User: How can an antibody grip a site where exposed hydrophobic side chains lie between a basic helix and a polar loop? The target is the proteic killer suppression protein from Methylobacterium.

Target: MAIQSFADDATEAVFRGRHPRGIPFAILKVARRKLRQIHAAASLNDLKVPPGNRLHPLTHDRAGQHAIWINDQFRICLRWTETGPAEVEIVDYH

Starting Fv: VH: QVQLQESGPGLVKPSQTLSLTCSFSGFPLNSPEIGIGWIRQPSGKGLEWLAYIDGDDDKYYNPSLKSRLTISKDTSKNQVSLKITSVTAADTAVYFCARVVNSYFDYWGQGTLVTVSS VL: DIQMTQSTSSLSASVGDRVTITCRASQRIYKFLAWYQQKPGKAVKLLIYYASTLQSGVPSRFSGSGSGTDYTLTISSLQQEDFATYFCQQYANVPGTFGQGTKLEIK

Backbone model:
């Protein structure tokens, strides 16, 4: 289901094939590939594959969101709505 | 078995174009995570990152040298080429090709010496 | 460009010693750092990537650590074959710059 919204301009820029400030060059291809997987997913459970996504629910300030893994420092967070993924965000978990 | 081997002219005159070839085997060059890059080392000096090309044909150049560099691949021959125009003595170095995996270099060739001399 | 500084250009040590080599980036590199070993007459060898992940086939006496701008390579018990020049490289941004190298020599 198509991405309904991005939480910030940087994440949308990566999805559009650009290199925004604050996002390391080294993660751009992986991040864009995973954003495209989110865009194409039919359901939240589709994101369990590949297992390296490590799909998991979030708590506290991000309750109702899920994350998939880029690496141990970067995640993609999202809210799965009835119309598709929303508030999609590349997050630095340093 | 991943293998990479550089070939080059050995000696090049100033102002000419230096052409280098990396012949590789043991892996396909057909995905965005895998590429071939070039690094050089002038005698007694450190390593300088030059360029790389990935399986999607995306190309990345050292900005300080970008106007003089051209990288290309011929996947039917398992070769990647680097050209450096308008060479000077400062381009004298050992030139390495290496396999790029997610932007770092996991396998290197032995290197080939190129000397720029009149 | 991100500058990579290896403050020690040469280090003397004996077989069996614990050795630490440091590398500092001019800006944050998010652990996108690799360590390489160079010996005369041999191909350059990748030791560590992503700051701390050991490359397949590399002895476990090699380890890496660090975050932000400061990174280290440690050899826990130096062997005869470990005498070489060691380079760090950041690959967070293009160009993927290298440190100047640290030559590890027999004491």
């Amino acid at each position: 289901m198509a991405i309904q919204s991005f939480a910030d301009d940087a994440t949308e820029a990566v999805f559009r094939g650009r290199h925004p400030r604050g996002i390391p060059f080294a993660i751009l291809k992986v991040a864009r590939r995973k954003l495209r997987q989110i865009h194409a997913a039919a359901s939240l459970n589709d994101l369990k594959v590949p297992p390296g996504n490590r799909l998991h629910p979030l708590t506290h300030d991000r309750a109702g969101q899920h994350a998939i893994w880029i690496n141990d420092q970067f995640r993609i967070c999202l809210r799965w709505t009835e119309t598709g993924p929303a508030e999609v965000e590349i997050v630095d978990y340093h | 078995q991943v293998q990479l081997q550089e070939s080059g002219p050995g000696l090049v005159k100033p102002s000419q174009t230096l052409s280098l070839t990396c012949s590789f085997s043991g892996f396909p060059l057909n995905s965005p995570e895998i590429g071939i890059g070039w690094i050089r080392q002038p005698s007694g000096k450190g390593l300088e990152w030059l360029a790389y090309i990935d399986g999607d044909d995306d190309k990345y150049y050292n900005p300080s040298l970008k106007s003089r560099l051209t990288i290309s691949k011929d996947t039917s021959k398992n070769q990647v080429s680097l050209k450096i125009t308008s060479v000077t003595a400062a381009d004298t170095a050992v030139y390495f090709c290496a396999r790029v995996v997610n932007s770092y270099f996991d396998y290197w060739g032995q290197g080939t010496l190129v000397t720029v001399s009149s | 460009d991100i500058q990579m500084t290896q403050s020690t250009s040469s280090l003397s040590a004996s077989v069996g010693d614990r050795v630490t080599i440091t590398c500092r980036a001019s800006q944050r590199i998010y652990k996108f750092l690799a360590w390489y070993q160079q010996k005369p007459g041999k191909a350059v060898k990748l030791l560590i990537y992503y700051a701390s992940t050991l490359q397949s086939g590399v002895p476990s006496r090699f380890s890496g650590s660090g975050s932000g701008t400061d990174y280290t390579l440690t050899i826990s018990s130096l062997q005869q074959e470990d005498f070489a020049t060691y380079f760090c490289q950041q690959y967070a941004n293009v160009p993927g710059t290298f440190g100047q190298g640290t030559k590890l020599e027999i004491k």

Advisor: It must bury the nonpolar surface while compensating polar groups for the water they lose. All structures and outcomes here are computed rather than measured, so each binding effect is a prediction. HC and LC mark the antibody's heavy and light chains, each numbered sequentially.

User: What does N to T at position 93 of the LC do?

Advisor: It is predicted to weaken binding. This CDR-L3 change swaps an amide for a branched alcohol, but neither parent nor variant docks reliably, so contacts cannot say why.

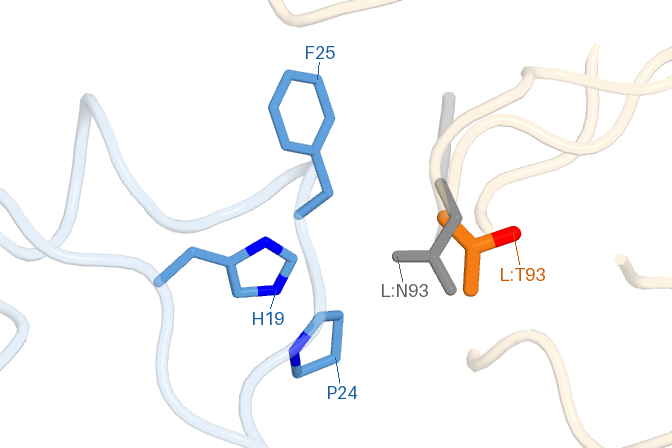
LC N (gray) to T (orange) at position 93, with target H19, P24 and F25 (blue). Only one of the repeated predictions is pictured each time, with dashes for its possible hydrogen bonds; the description keeps to bonds found in a majority of the models.

User: And S to G at HC position 103?

Advisor: The calculation disfavors it. CDR-H3 loses a hydroxyl, and the binding orientation stays uncertain.

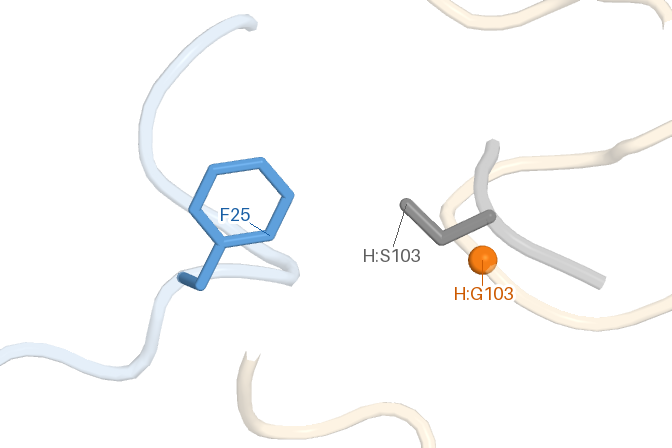
HC S to G at position 103, with target F25.

User: What about F to R at LC position 32?

Advisor: It comes out behind in the prediction. A positive charge replaces an aromatic ring in CDR-L1, with no dependable interface to interpret.

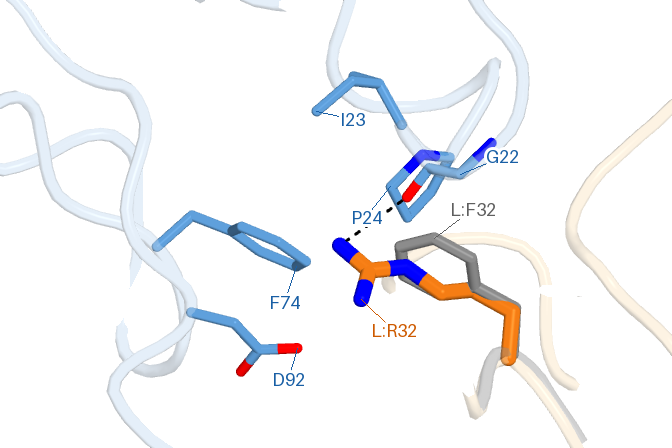
LC F to R at position 32, parent overlaid on the variant's pose, with target P24, F74 and D92.

User: Suppose E to Y at HC position 33 accompanies Y to P at LC position 50?

Advisor: The pair is predicted to be damaging. CDR-H1 loses an acid and CDR-L2 an aromatic ring, but the docking is too uncertain to blame either.

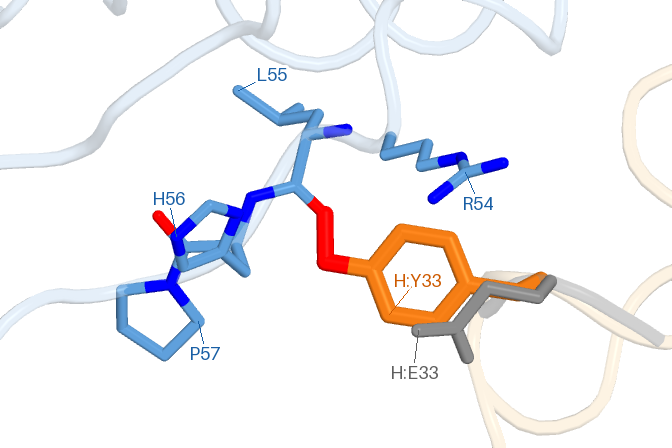
HC E to Y at position 33, parent overlaid on the variant's pose, with target R54 through P57.

User: How does V to G at HC position 100 fare?

Advisor: Predicted binding is weaker than the parent's. Glycine removes bulk from CDR-H3, and the complex remains poorly defined.

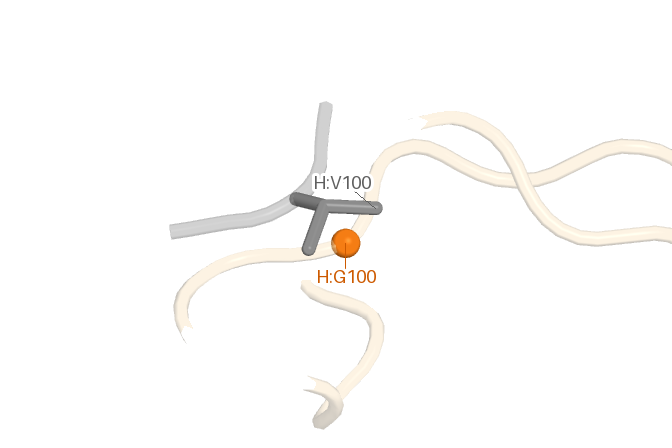
HC V to G at position 100, with no target residue nearby.

User: And P to L at HC position 32 with Y to F at LC position 30?

Advisor: This variant is disfavored by the calculation. CDR-H1 loses proline's backbone restraint and CDR-L1 a hydroxyl, without a trustworthy placement emerging.

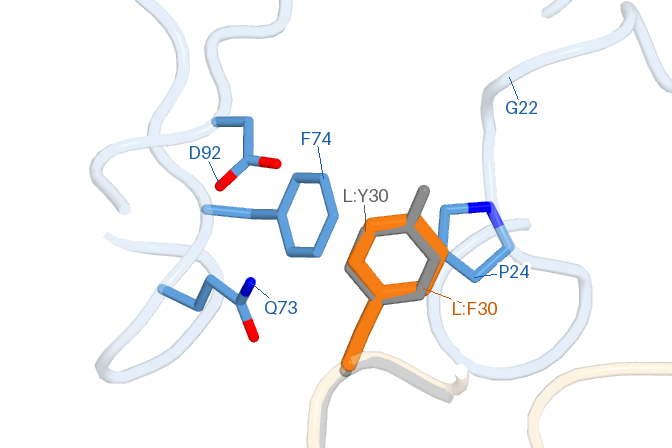
LC Y to F at position 30, with target P24, Q73 and F74.

User: What of V to A at LC position 94?

Advisor: Trimming this CDR-L3 side chain is predicted to be damaging. No reliable contacts are available to explain it.

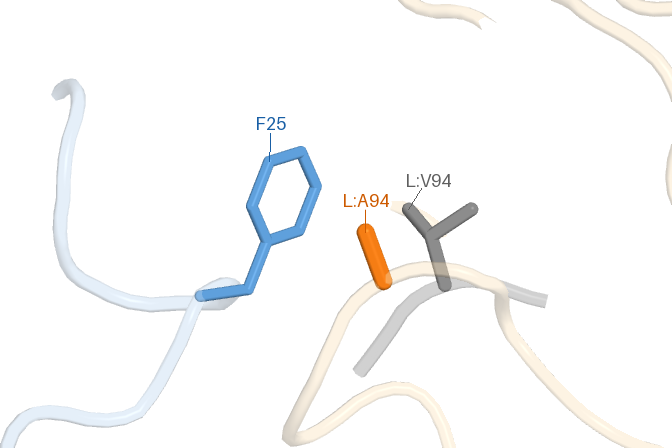
LC V to A at position 94, with target F25.

User: Take S to R at HC position 103 plus Y to F at LC position 50.

Advisor: Together they fall behind in the prediction. CDR-H3 gains a charge and CDR-L2 loses a hydroxyl, with docking still unresolved. The starting design remains the parent.

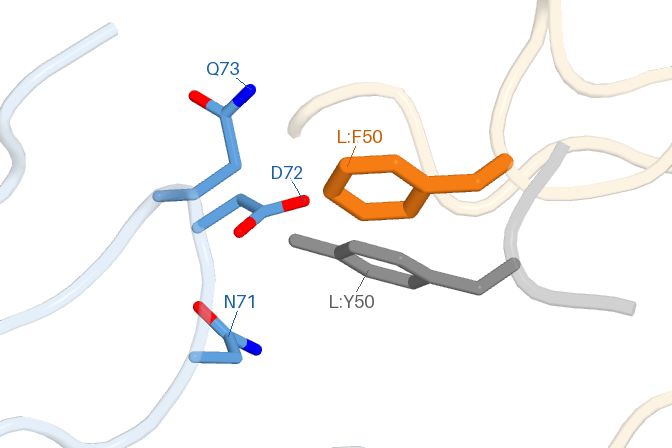
LC Y to F at position 50, with target N71, D72 and Q73.

User: What does P to E at HC position 32 do?

Advisor: It is predicted to strengthen binding, and this variant becomes the parent. The antibody now has a defined placement, with HC E32 in CDR-H1 resting against target K29 and forming a backbone hydrogen bond to it. An acid plausibly suits this basic helix, although HC E32 makes no salt bridge.

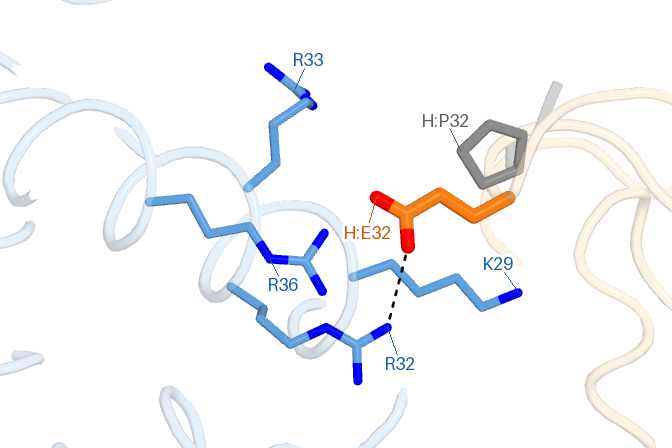
HC P to E at position 32, with target K29, R32, R33 and R36.

User: Consider three HC changes: S to N at position 31, E back to P at position 32, and S to G at position 103.

Advisor: The combination comes out far ahead in the prediction and is carried forward. HC position 31 has no persistent contact before or after. HC P32 still lies against target K29 but lacks the hydrogen bond, and HC G103 grazes target F25 where serine grazed both F25 and A26. Elsewhere, HC D56 gains a salt bridge to target K29 and HC E33 settles against K29 and V30, while LC A92 and N93 lose hydrogen bonds to target A26 and F25, respectively.

Only HC N31 separates this design from the disfavored variant carrying HC G103 alone. The asparagine therefore seems important in this setting, perhaps by shaping CDR-H1.

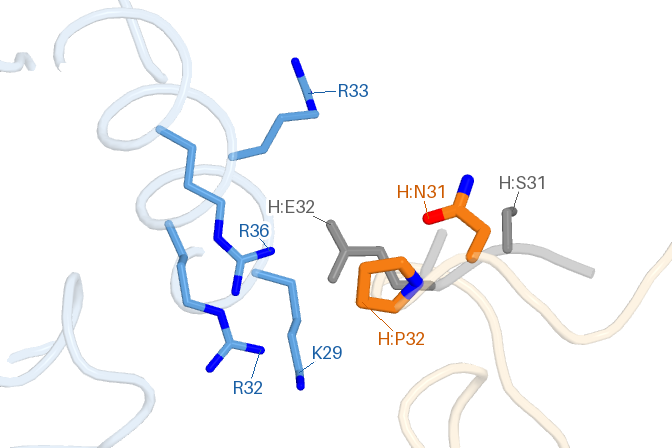
HC S to N at position 31 and E to P at position 32, with target K29, R32, R33 and R36.

User: And R to T at LC position 28?

Advisor: It is predicted to be tolerated, with no gain, so the parent stays. The CDR-L1 arginine touches and hydrogen-bonds to target H94, whereas threonine makes no lasting contact. That interaction appears dispensable.

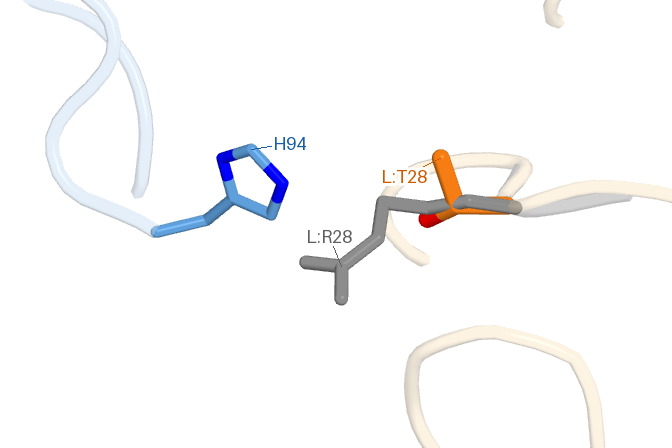
LC R to T at position 28, with target H94.

User: What about N to S at HC position 102, with Y to F at LC position 30 and A to L at LC position 92?

Advisor: The prediction is about level, and the parent is kept. HC S102 skims less of the target helix than asparagine does. LC F30 loses the hydrogen bond to target Q73 and contact with P24, while LC L92 picks up P24 and adds a backbone bond to target A26. Among other shifts, HC Y60 reaches target H19 and HC D56 loses its salt bridge to target R32. Gains and losses may cancel.

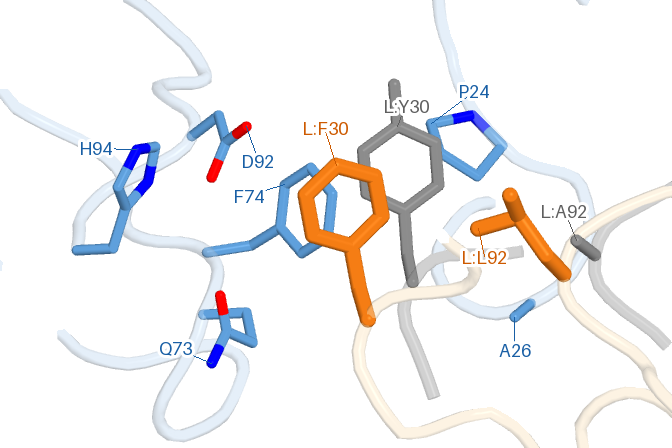
LC Y to F at position 30 and A to L at position 92, with target P24, A26, Q73 and F74.

User: How does N to Y at HC position 102 fare?

Advisor: It is predicted to be severely damaging. The CDR-H3 asparagine brushes target F25, A26, K29 and V30, whereas with tyrosine the antibody no longer docks reliably. The ring may be too large to fit beside the helix.

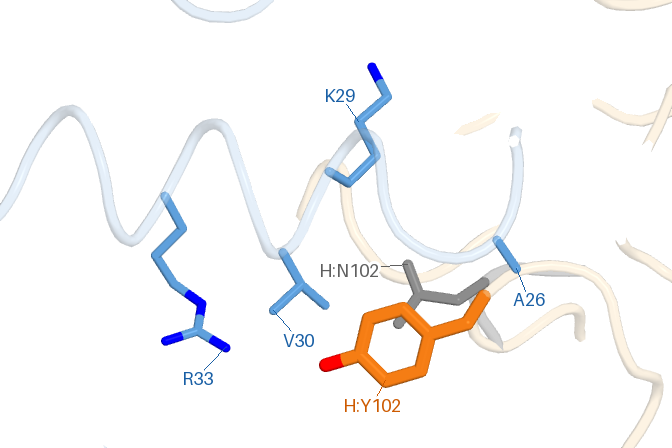
HC N to Y at position 102, variant overlaid on the parent's pose, with target A26, K29, V30 and R33.

User: And A to S at position 92 with N to T at position 93, both in the LC?

Advisor: The pair is predicted to be advantageous and joins the parent. Before and after, LC position 92 bonds backbone to backbone with target F25 and position 93 only grazes it, so contacts leave the gain unexplained. Threonine alone is disfavored in the starting design, but that different background cannot establish serine as the cause.

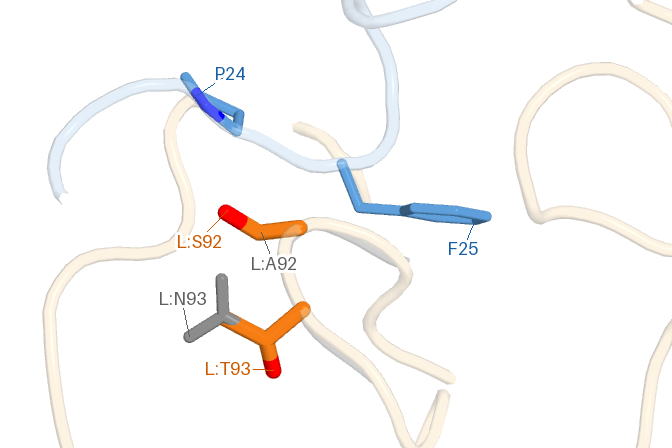
LC A to S at position 92 and N to T at position 93, with target P24 and F25.

User: What does N to I at HC position 102 do?

Advisor: The calculation strongly disfavors it. Isoleucine presses against target A26, replacing light contacts with A26, K29 and V30. Alongside the tyrosine and serine variants, this suggests that the position suits a small polar residue.

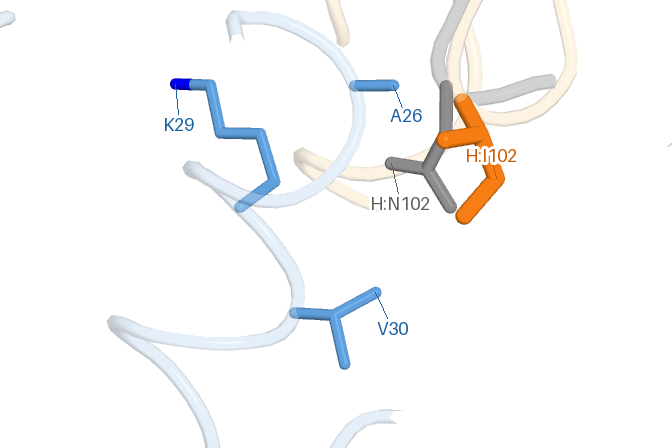
HC N to I at position 102, with target A26, K29 and V30.

User: Suppose D to I at HC position 54 comes with R to Y at LC position 28 and Y to F at LC position 30?

Advisor: Binding is predicted to weaken greatly. HC I54 in CDR-H2 loses the salt bridge to target K29, LC Y28 the hydrogen bond to target H94, and LC F30 the one to target Q73. Since tolerated variants also lack those hydrogen bonds, the missing acid is the likeliest cause, though no variant isolates it.

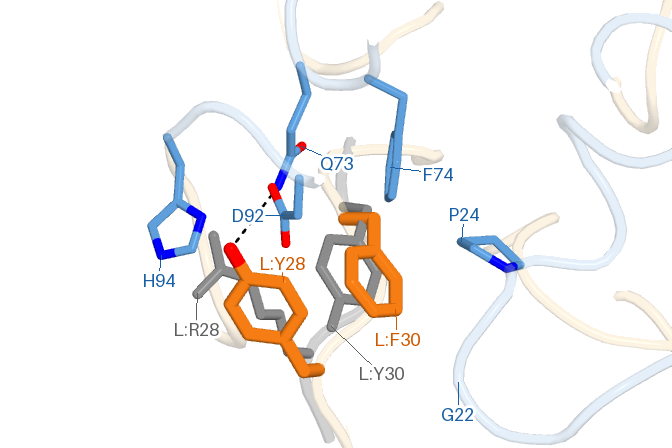
LC R to Y at position 28 and Y to F at position 30, with target P24, Q73, F74 and H94.

User: And V to G at HC position 100, on the current parent?

Advisor: Here it is favored by the calculation and retained. Neither residue makes steady contact with the target, so the effect may work through the shape of CDR-H3. The same change falls behind in the starting design, showing that background matters.

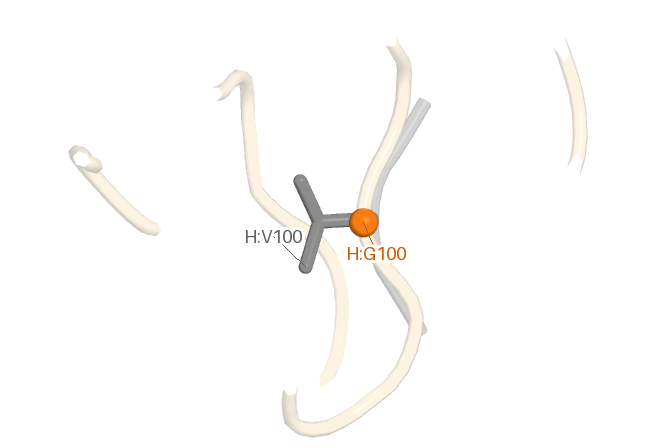
HC V to G at position 100, with no target residue nearby.

User: Which design ranks highest overall?

Advisor: That last variant, far ahead of the start in the prediction and with a confidently modeled interface. It carries HC N31, G100 and G103, and LC S92 and T93.

Sequence: VH: QVQLQESGPGLVKPSQTLSLTCSFSGFPLNNPEIGIGWIRQPSGKGLEWLAYIDGDDDKYYNPSLKSRLTISKDTSKNQVSLKITSVTAADTAVYFCARGVNGYFDYWGQGTLVTVSS VL: DIQMTQSTSSLSASVGDRVTITCRASQRIYKFLAWYQQKPGKAVKLLIYYASTLQSGVPSRFSGSGSGTDYTLTISSLQQEDFATYFCQQYSTVPGTFGQGTKLEIK

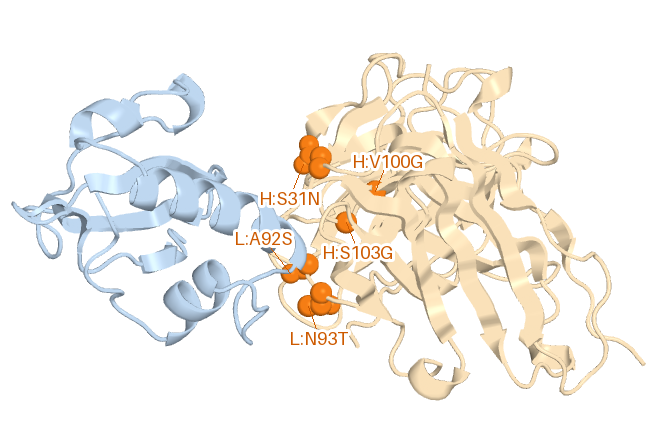
The final complex, with the target pale blue, the binder pale orange and side chains differing from the start as orange spheres.

User: What does this target want from a binder?

Advisor: The predictions favor acids facing the basic helix: HC D54, D56 and D58 pair with target K29, the latter two also with target R32, and HC E33 with target R33.

They favor aromatic and nonpolar cover for the hydrophobic patch. HC Y52, HC Y60 and LC V94 surround target F25, whose backbone bonds to that of LC S92. LC Y30 and F32 cover target P24 and F74, and LC Y91 meets target A26. At the polar edge, LC Y50 hydrogen-bonds to target N71, D72 and Q73, while LC K31 pairs with target D72.

They argue against bulky or hydrophobic residues at HC position 102, and probably against removing the acid at HC position 54. Glycines at HC positions 100 and 103 belong to the favored design, yet each is disfavored alone at the start, so they need judging together with the surrounding loops.